# Shaping a minibinder against TraW

The target is the bacterial type-F conjugative transfer protein TraW: MFSTALAIFSLLISASAWATVSRHLGIVGRTFPIVEPDLLAELRESSLQFEQSREEWLARIKNYQPANLHLLPRAAADRTFLVDMRYVLDRDLTDANGNIIYPKGYSFNPLEYIVLAGGLIVIDGSDPSQVSWFMHSPYSQNRQTKLLLVGGQAADLIEKLQRPAFYLTDDMAKRLRLAAAPALIMRKGDKMQVQEFYVPPAEPGSSNEN

The starting binder has 63 residues: MINIKEFLKKNPDYENIFSFFKYLSDDDDDDYDLDDPEDVKVLLVFAALFIDDPEEFFDRLRR

Backbone model:
């Protein structure tokens, strides 16, 4: 008499795991998930929503410029260097009861939690030569490239360049050890590579816009 | 539980950089549980990338 309790059937499908992963992996980036077809559909839907609200978004940022906008001088020469972004906690991070969540000395590389496809471009948006430099670069055609401004009005650059743009802050510049613009920041191995480029100033009275 | 939009209204010096982080990570979540190690890790990644003084950032979150 062998009772075959094969009521195992109950449900071998784990549907909830993907929901949890999606919430926390939003920071890790897009290159690791294998669900690209569904992701592409979600991205297309998000793009339609962005276009429908674009006028509202542009109106909000039209006169915005952060108080901590970090101004960078024009680079006097080309320079390339690596930045170690590893972080080490200087003290315990605790929950509300005082239990340690992350201890002092906890170390991690934040680059392992993001994907930086296309890299970051840093320009002075008030400098026509730097804007022209970006427009003639291969990165102006890469939708994954992120644009950071150290000057000029973001609303003007968003309209002119037809892409999102954000302001660089003092903290960002310090973390990236940026000293001049324009710059290209890309992941290289487990570090950030920063390239600062010499761009000659525009001649007075000439226009680089065509 | 911390609502990041309400936090940024009180701490506008973080608003621009945190908006960029949200854009970079494609993260829609506005609520963070500071007792949840995974939620704290998200904020820690943000701080490690973009903030010169992460201890001050976390102190403000707890206020």

Binder helix 2 lies against TraW's Lys146, Phe166 and Met172, helix 3 crosses its Tyr102, Phe108 and Tyr113, and helix 4 reaches its Arg91. All structures and outcomes here are predictions, with no affinity measurements behind them. Each candidate carries binder substitutions and is compared with the working design, the best so far.

## The central helices

What do S25T, D26E, D35K and L44M do together? The prediction is essentially unchanged, and the starting design stays. On helix 3, methionine covers the target's Leu93, Tyr102 and Phe108 as leucine does. D35K removes a like charge beside target Asp95 but loses a hydrogen bond to the neighbouring Ala96 backbone, so the effects may cancel.

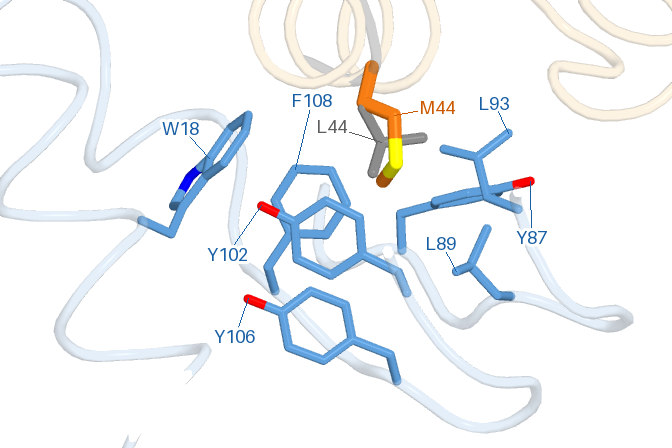
L44M is shown with the old side chain gray, the new one orange and target residues, including Leu93, Tyr102 and Phe108, blue. Each close-up shows one of several predicted models, with close polar atoms joined by dashes; some don't hold up in repeat predictions, and the text doesn't count them.

How about K5Q on helix 1 with I17T on helix 2? The modelled interface improves, and this becomes the working design. Threonine keeps isoleucine's contact with target Met172 and turns packing against target Thr169 into a hydrogen bond. Its hydroxyl plausibly suits that polar neighbour, although binder Gln5, grazing target Arg60, may contribute.

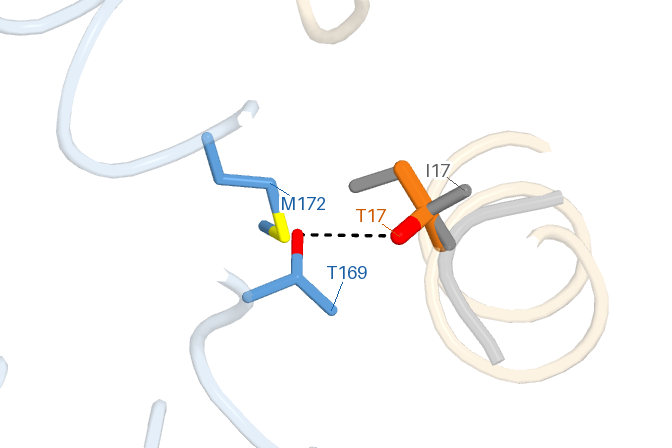
I17T is shown beside target Thr169 and Met172.

What follows from F20Y, L49I, D52N and F58L? This candidate is predicted to bind more weakly. Binder Tyr20 hydrogen-bonds to the backbone of target Tyr167, while binder Asn16 and Thr17 lose their hydrogen bonds, suggesting competition for one polar patch. D52N also forfeits a salt bridge with target Lys174.

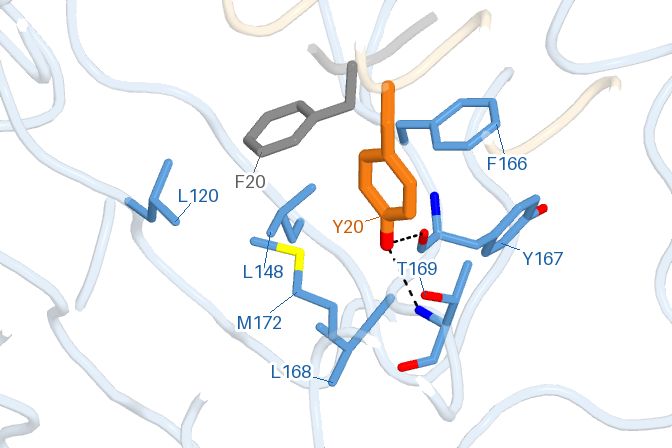
F20Y is shown among target Phe166, Tyr167 and Met172.

And N16P, F20L, V45L and E55D? The modelled interface deteriorates sharply, and the binder shifts. Proline cannot reproduce asparagine's hydrogen bond to target Tyr167, and leucine at position 20 loses phenylalanine's contacts with target Leu120 and Lys146. Either could loosen helix 2.

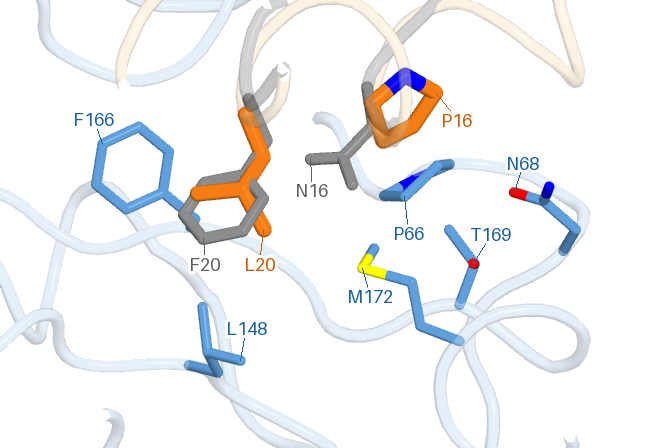
F20L and N16P are shown near target Pro66, Phe166 and Met172, with the old binder laid onto the new pose.

What happens with Y23P and L24Q, late in helix 2? The pair comes out far behind in the prediction. The binder moves, and both positions leave target Lys146, with the tyrosine's packing against target Pro164 and Phe166 also gone. Proline may distort the helix, while glutamine offers less hydrophobic surface than leucine.

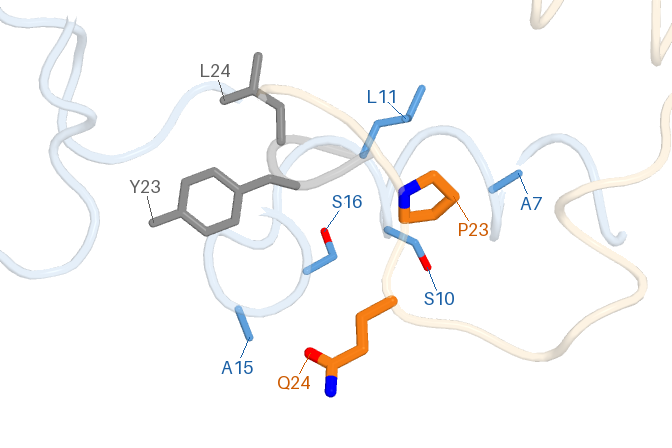
Y23P and L24Q are shown near target Ala7, Ser10 and Leu11, with the old binder laid onto the new pose.

Where do Q5R, S19D, S25T and D26G lead? They are expected to enhance affinity, and all four enter the working design. Where serine only brushes the surface, binder Asp19 rests against target Trp57 and Phe166 and forms a salt bridge with target Arg60. Binder Thr25 meets target Leu25, and the following loop engages target Arg23 and His24, perhaps helped by glycine's flexibility. Together these gains seem to outweigh placing binder Arg5 near the positive Arg60.

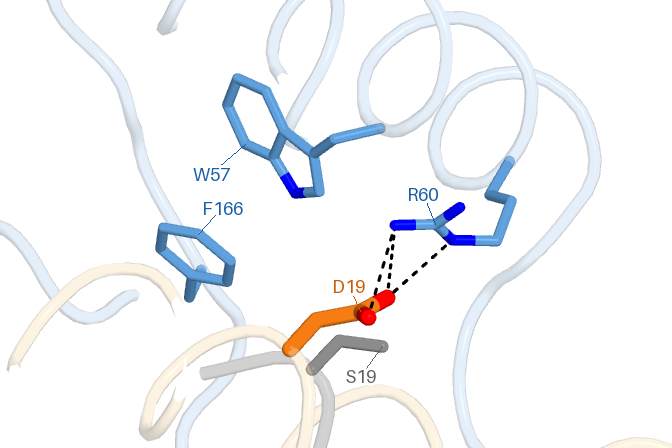
S19D is shown with target Trp57, Arg60 and Phe166.

## Helix 3 and its flanking loops

What comes of D28E in the long loop and E38K on helix 3? The prediction hardly moves, so neither is kept. Neither new side chain holds a contact, and position 38 leaves target Thr20. Binder Glu15 also loses its salt bridge with target Arg60; the contacts do not explain why these losses are tolerated.

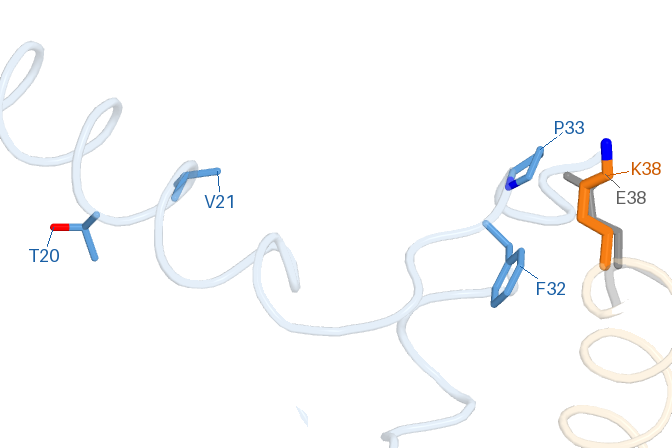
E38K is shown near target Thr20 and Val21.

How do two tyrosines, L44Y and D52Y, fare? They are expected to reduce affinity. Position 44 gains target Leu89 but gives up Leu93 and Tyr102, suggesting that a rigid ring fits less well than leucine or methionine. Position 52 still touches target Lys174, but has no charge to pair with it.

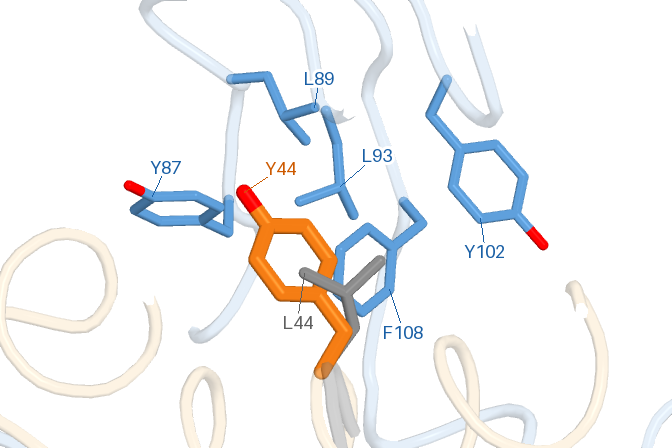
L44Y is shown among target Leu89, Leu93 and Tyr102.

What about D27E with L49F? This candidate comes out behind in the prediction. Phenylalanine keeps leucine's partners, target Pro110 and Ile114, and adds Met85, Leu111 and Met192. Meanwhile, position 27 loses its hydrogen bond to target His24, and binder Asp29 its salt bridge with target Arg23. Extra hydrophobic contact does not guarantee a better design.

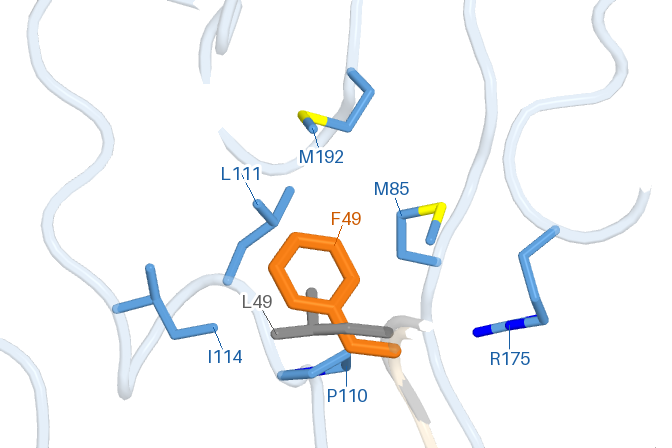
L49F is shown with target Met85, Pro110, Ile114 and Met192.

What is the effect of F20Y, E38M, K41R and A48Y? Predicted binding is much weaker, and the pose changes. On helix 3, arginine loses lysine's hydrogen bonds to target Tyr106 and Tyr113. Tyrosine replaces a small alanine facing target Tyr87, Phe108 and Pro110, and its bulk may displace the helix, though no substitution is tested alone.

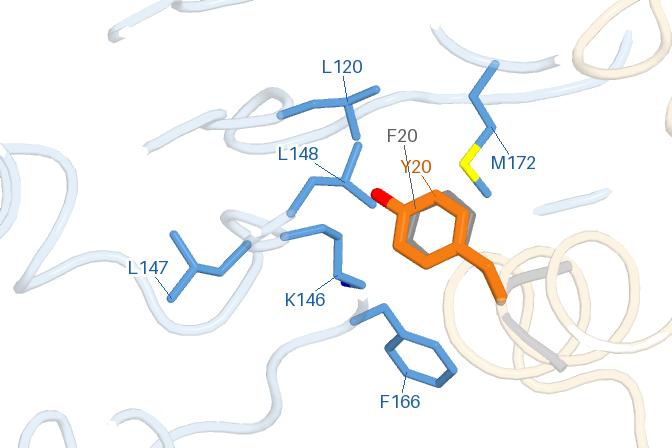
F20Y is shown beside target Lys146, Leu148 and Phe166.

How does the design respond to Y32Q, I51D, D52T and P54I? The modelled interface deteriorates. In the loop after helix 3, threonine abandons aspartate's links to target Asp171 and Lys174, while binder Asp51 sets its own negative charge beside Asp171. Position 32 also leaves target His24. Isoleucine's added reach to target Leu89 and Arg91 apparently cannot compensate.

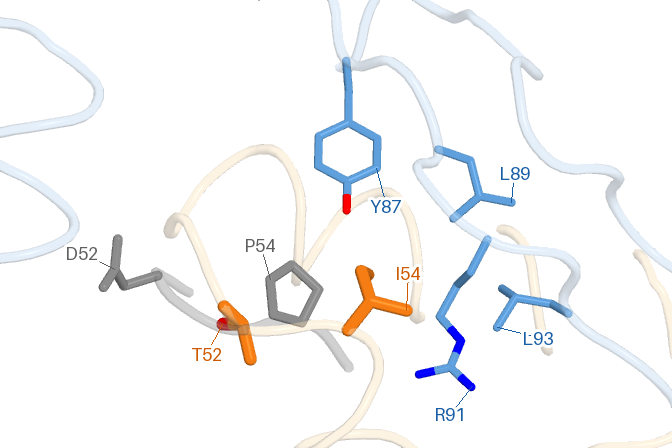
D52T and P54I are shown with target Tyr87, Leu89 and Arg91, with the old binder laid onto the new pose.

And Y32F with D35L, both in the long loop? These are expected to reduce affinity. Binder positions 27, 29 and 32 all lose contact with target His24. Leucine removes the like charge beside target Asp95, along with the hydrogen bond to Ala96. Since the level candidate containing D35K also loses that bond, the His24 region is the likelier cause.

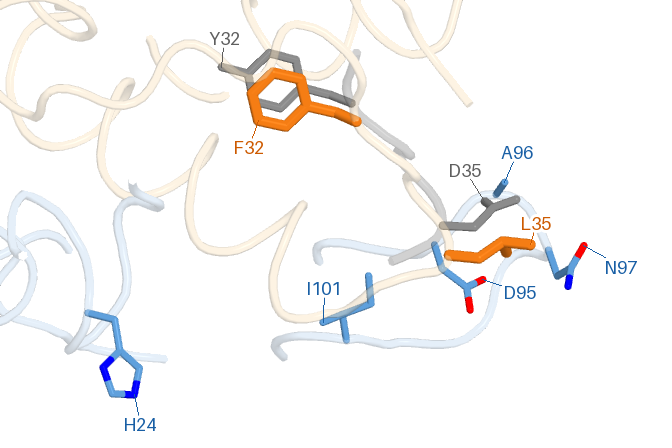
Y32F and D35L are shown with target His24, Asp95 and Ala96.

What do D39E on helix 3 and F58L on helix 4 bring? Predicted affinity stays about level, and the working design stands. Glutamate preserves the salt bridge with target Arg23, and leucine still meets target Leu93. Chemical character seems to matter more here than exact size.

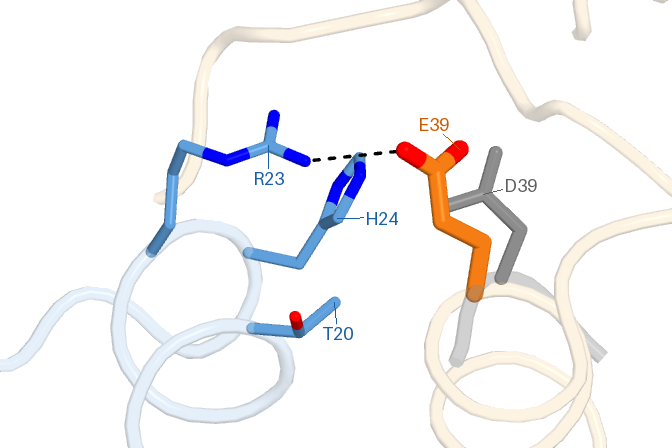
D39E is shown beside target Arg23 and His24.

What if two acids become amides, in D27N and D52Q? The prediction shows little difference, and neither is adopted. Position 27 lets go of target His24. Glutamine loses the salt bridge with target Lys174 but keeps the packing and the backbone hydrogen bond to target Asp171. That bridge alone therefore seems unlikely to explain the earlier setbacks involving position 52.

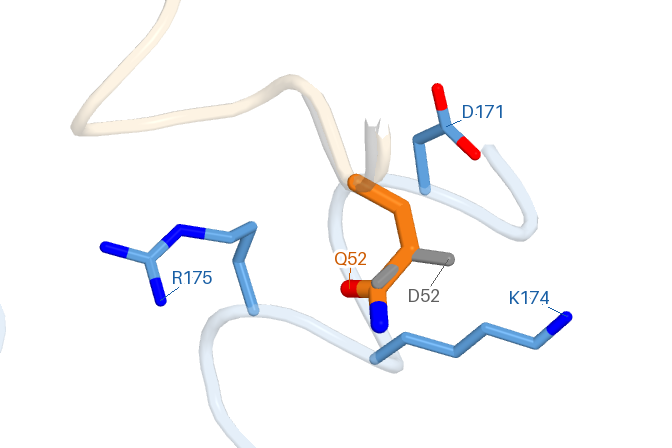
D52Q is shown with target Asp171, Lys174 and Arg175.

## Across the helical face

Where do E38W, V45N, L49Y and E55F leave the design? It falls far behind in the prediction. Tryptophan finds no lasting partner, and phenylalanine loses a backbone hydrogen bond to target Arg91. Asparagine and tyrosine bring polar groups to target Tyr113, Pro110 and Ile114, where valine and leucine offer only hydrocarbon. Shielding those groups from water may be costly.

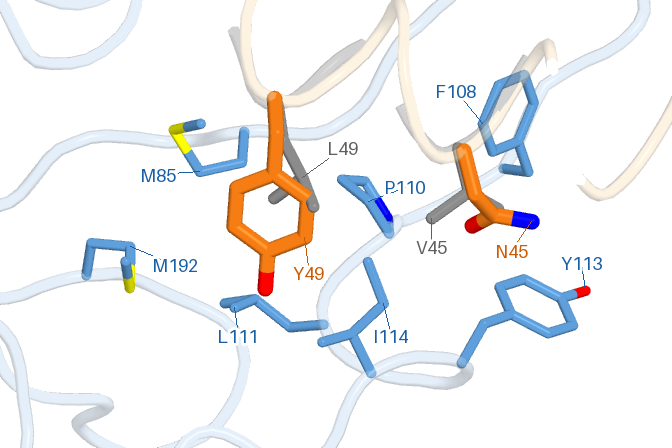
V45N and L49Y are shown among target Pro110, Tyr113 and Ile114.

What results from P12E, F20I, E38A and R62L? The candidate is predicted to bind more weakly. Like leucine, isoleucine at position 20 misses target Leu120 and Lys146. R62L removes a hydrogen bond from helix 4 to the backbone of target Thr94, and E38A drops the contact with target Thr20, so the cost may be shared.

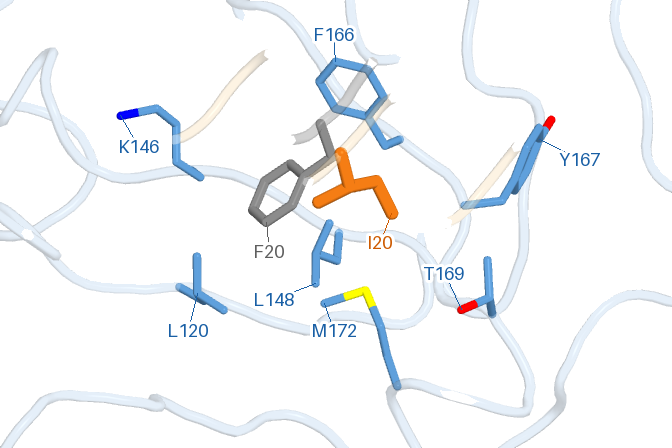
F20I is shown among target Leu120, Lys146, Phe166 and Met172.

## The whole interface

The best design carries K5R, I17T, S19D, S25T and D26G, and comes out far ahead of the start in the prediction, with a confidently modelled interface: MINIREFLKKNPDYENTFDFFKYLTGDDDDDYDLDDPEDVKVLLVFAALFIDDPEEFFDRLRR

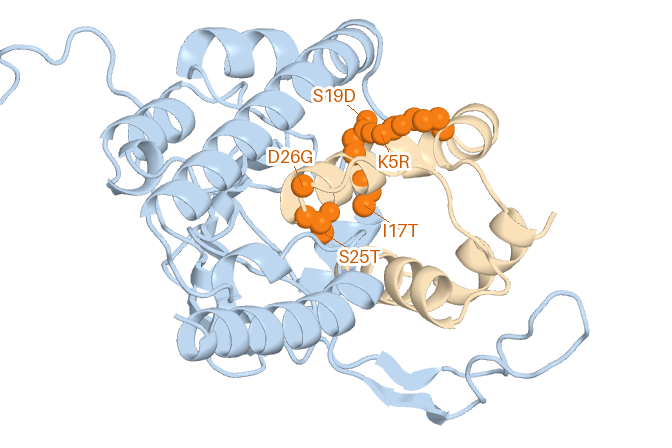
The final complex shows the target in pale blue, the binder in pale orange and the side chains that differ from the start as orange spheres.

On binder helix 2, the predictions favor Phe20, Tyr23 and Leu24 against the target surface around Lys146 and Phe166. Beside them, they favor threonine at 17 and an aspartate at 19 facing target Arg60. Both arrive with other substitutions, and the threonine's hydrogen bond does not persist in the final model.

On binder helix 3, they favor Lys41 for bonding to the target's tyrosines, a flexible hydrophobic side chain at 44, and modest nonpolar ones at 45, 48 and 49. At the edges, they favor an acid at 39 facing target Arg23, tyrosine at 32 beside target His24, and a residue at 52 that preserves the backbone bond to target Asp171.

Judging from combined substitutions, they disfavor replacing binder Phe20, adding prolines to helix 2, and putting aromatic rings at 44, 48 or 49, even where those rings touch more of TraW.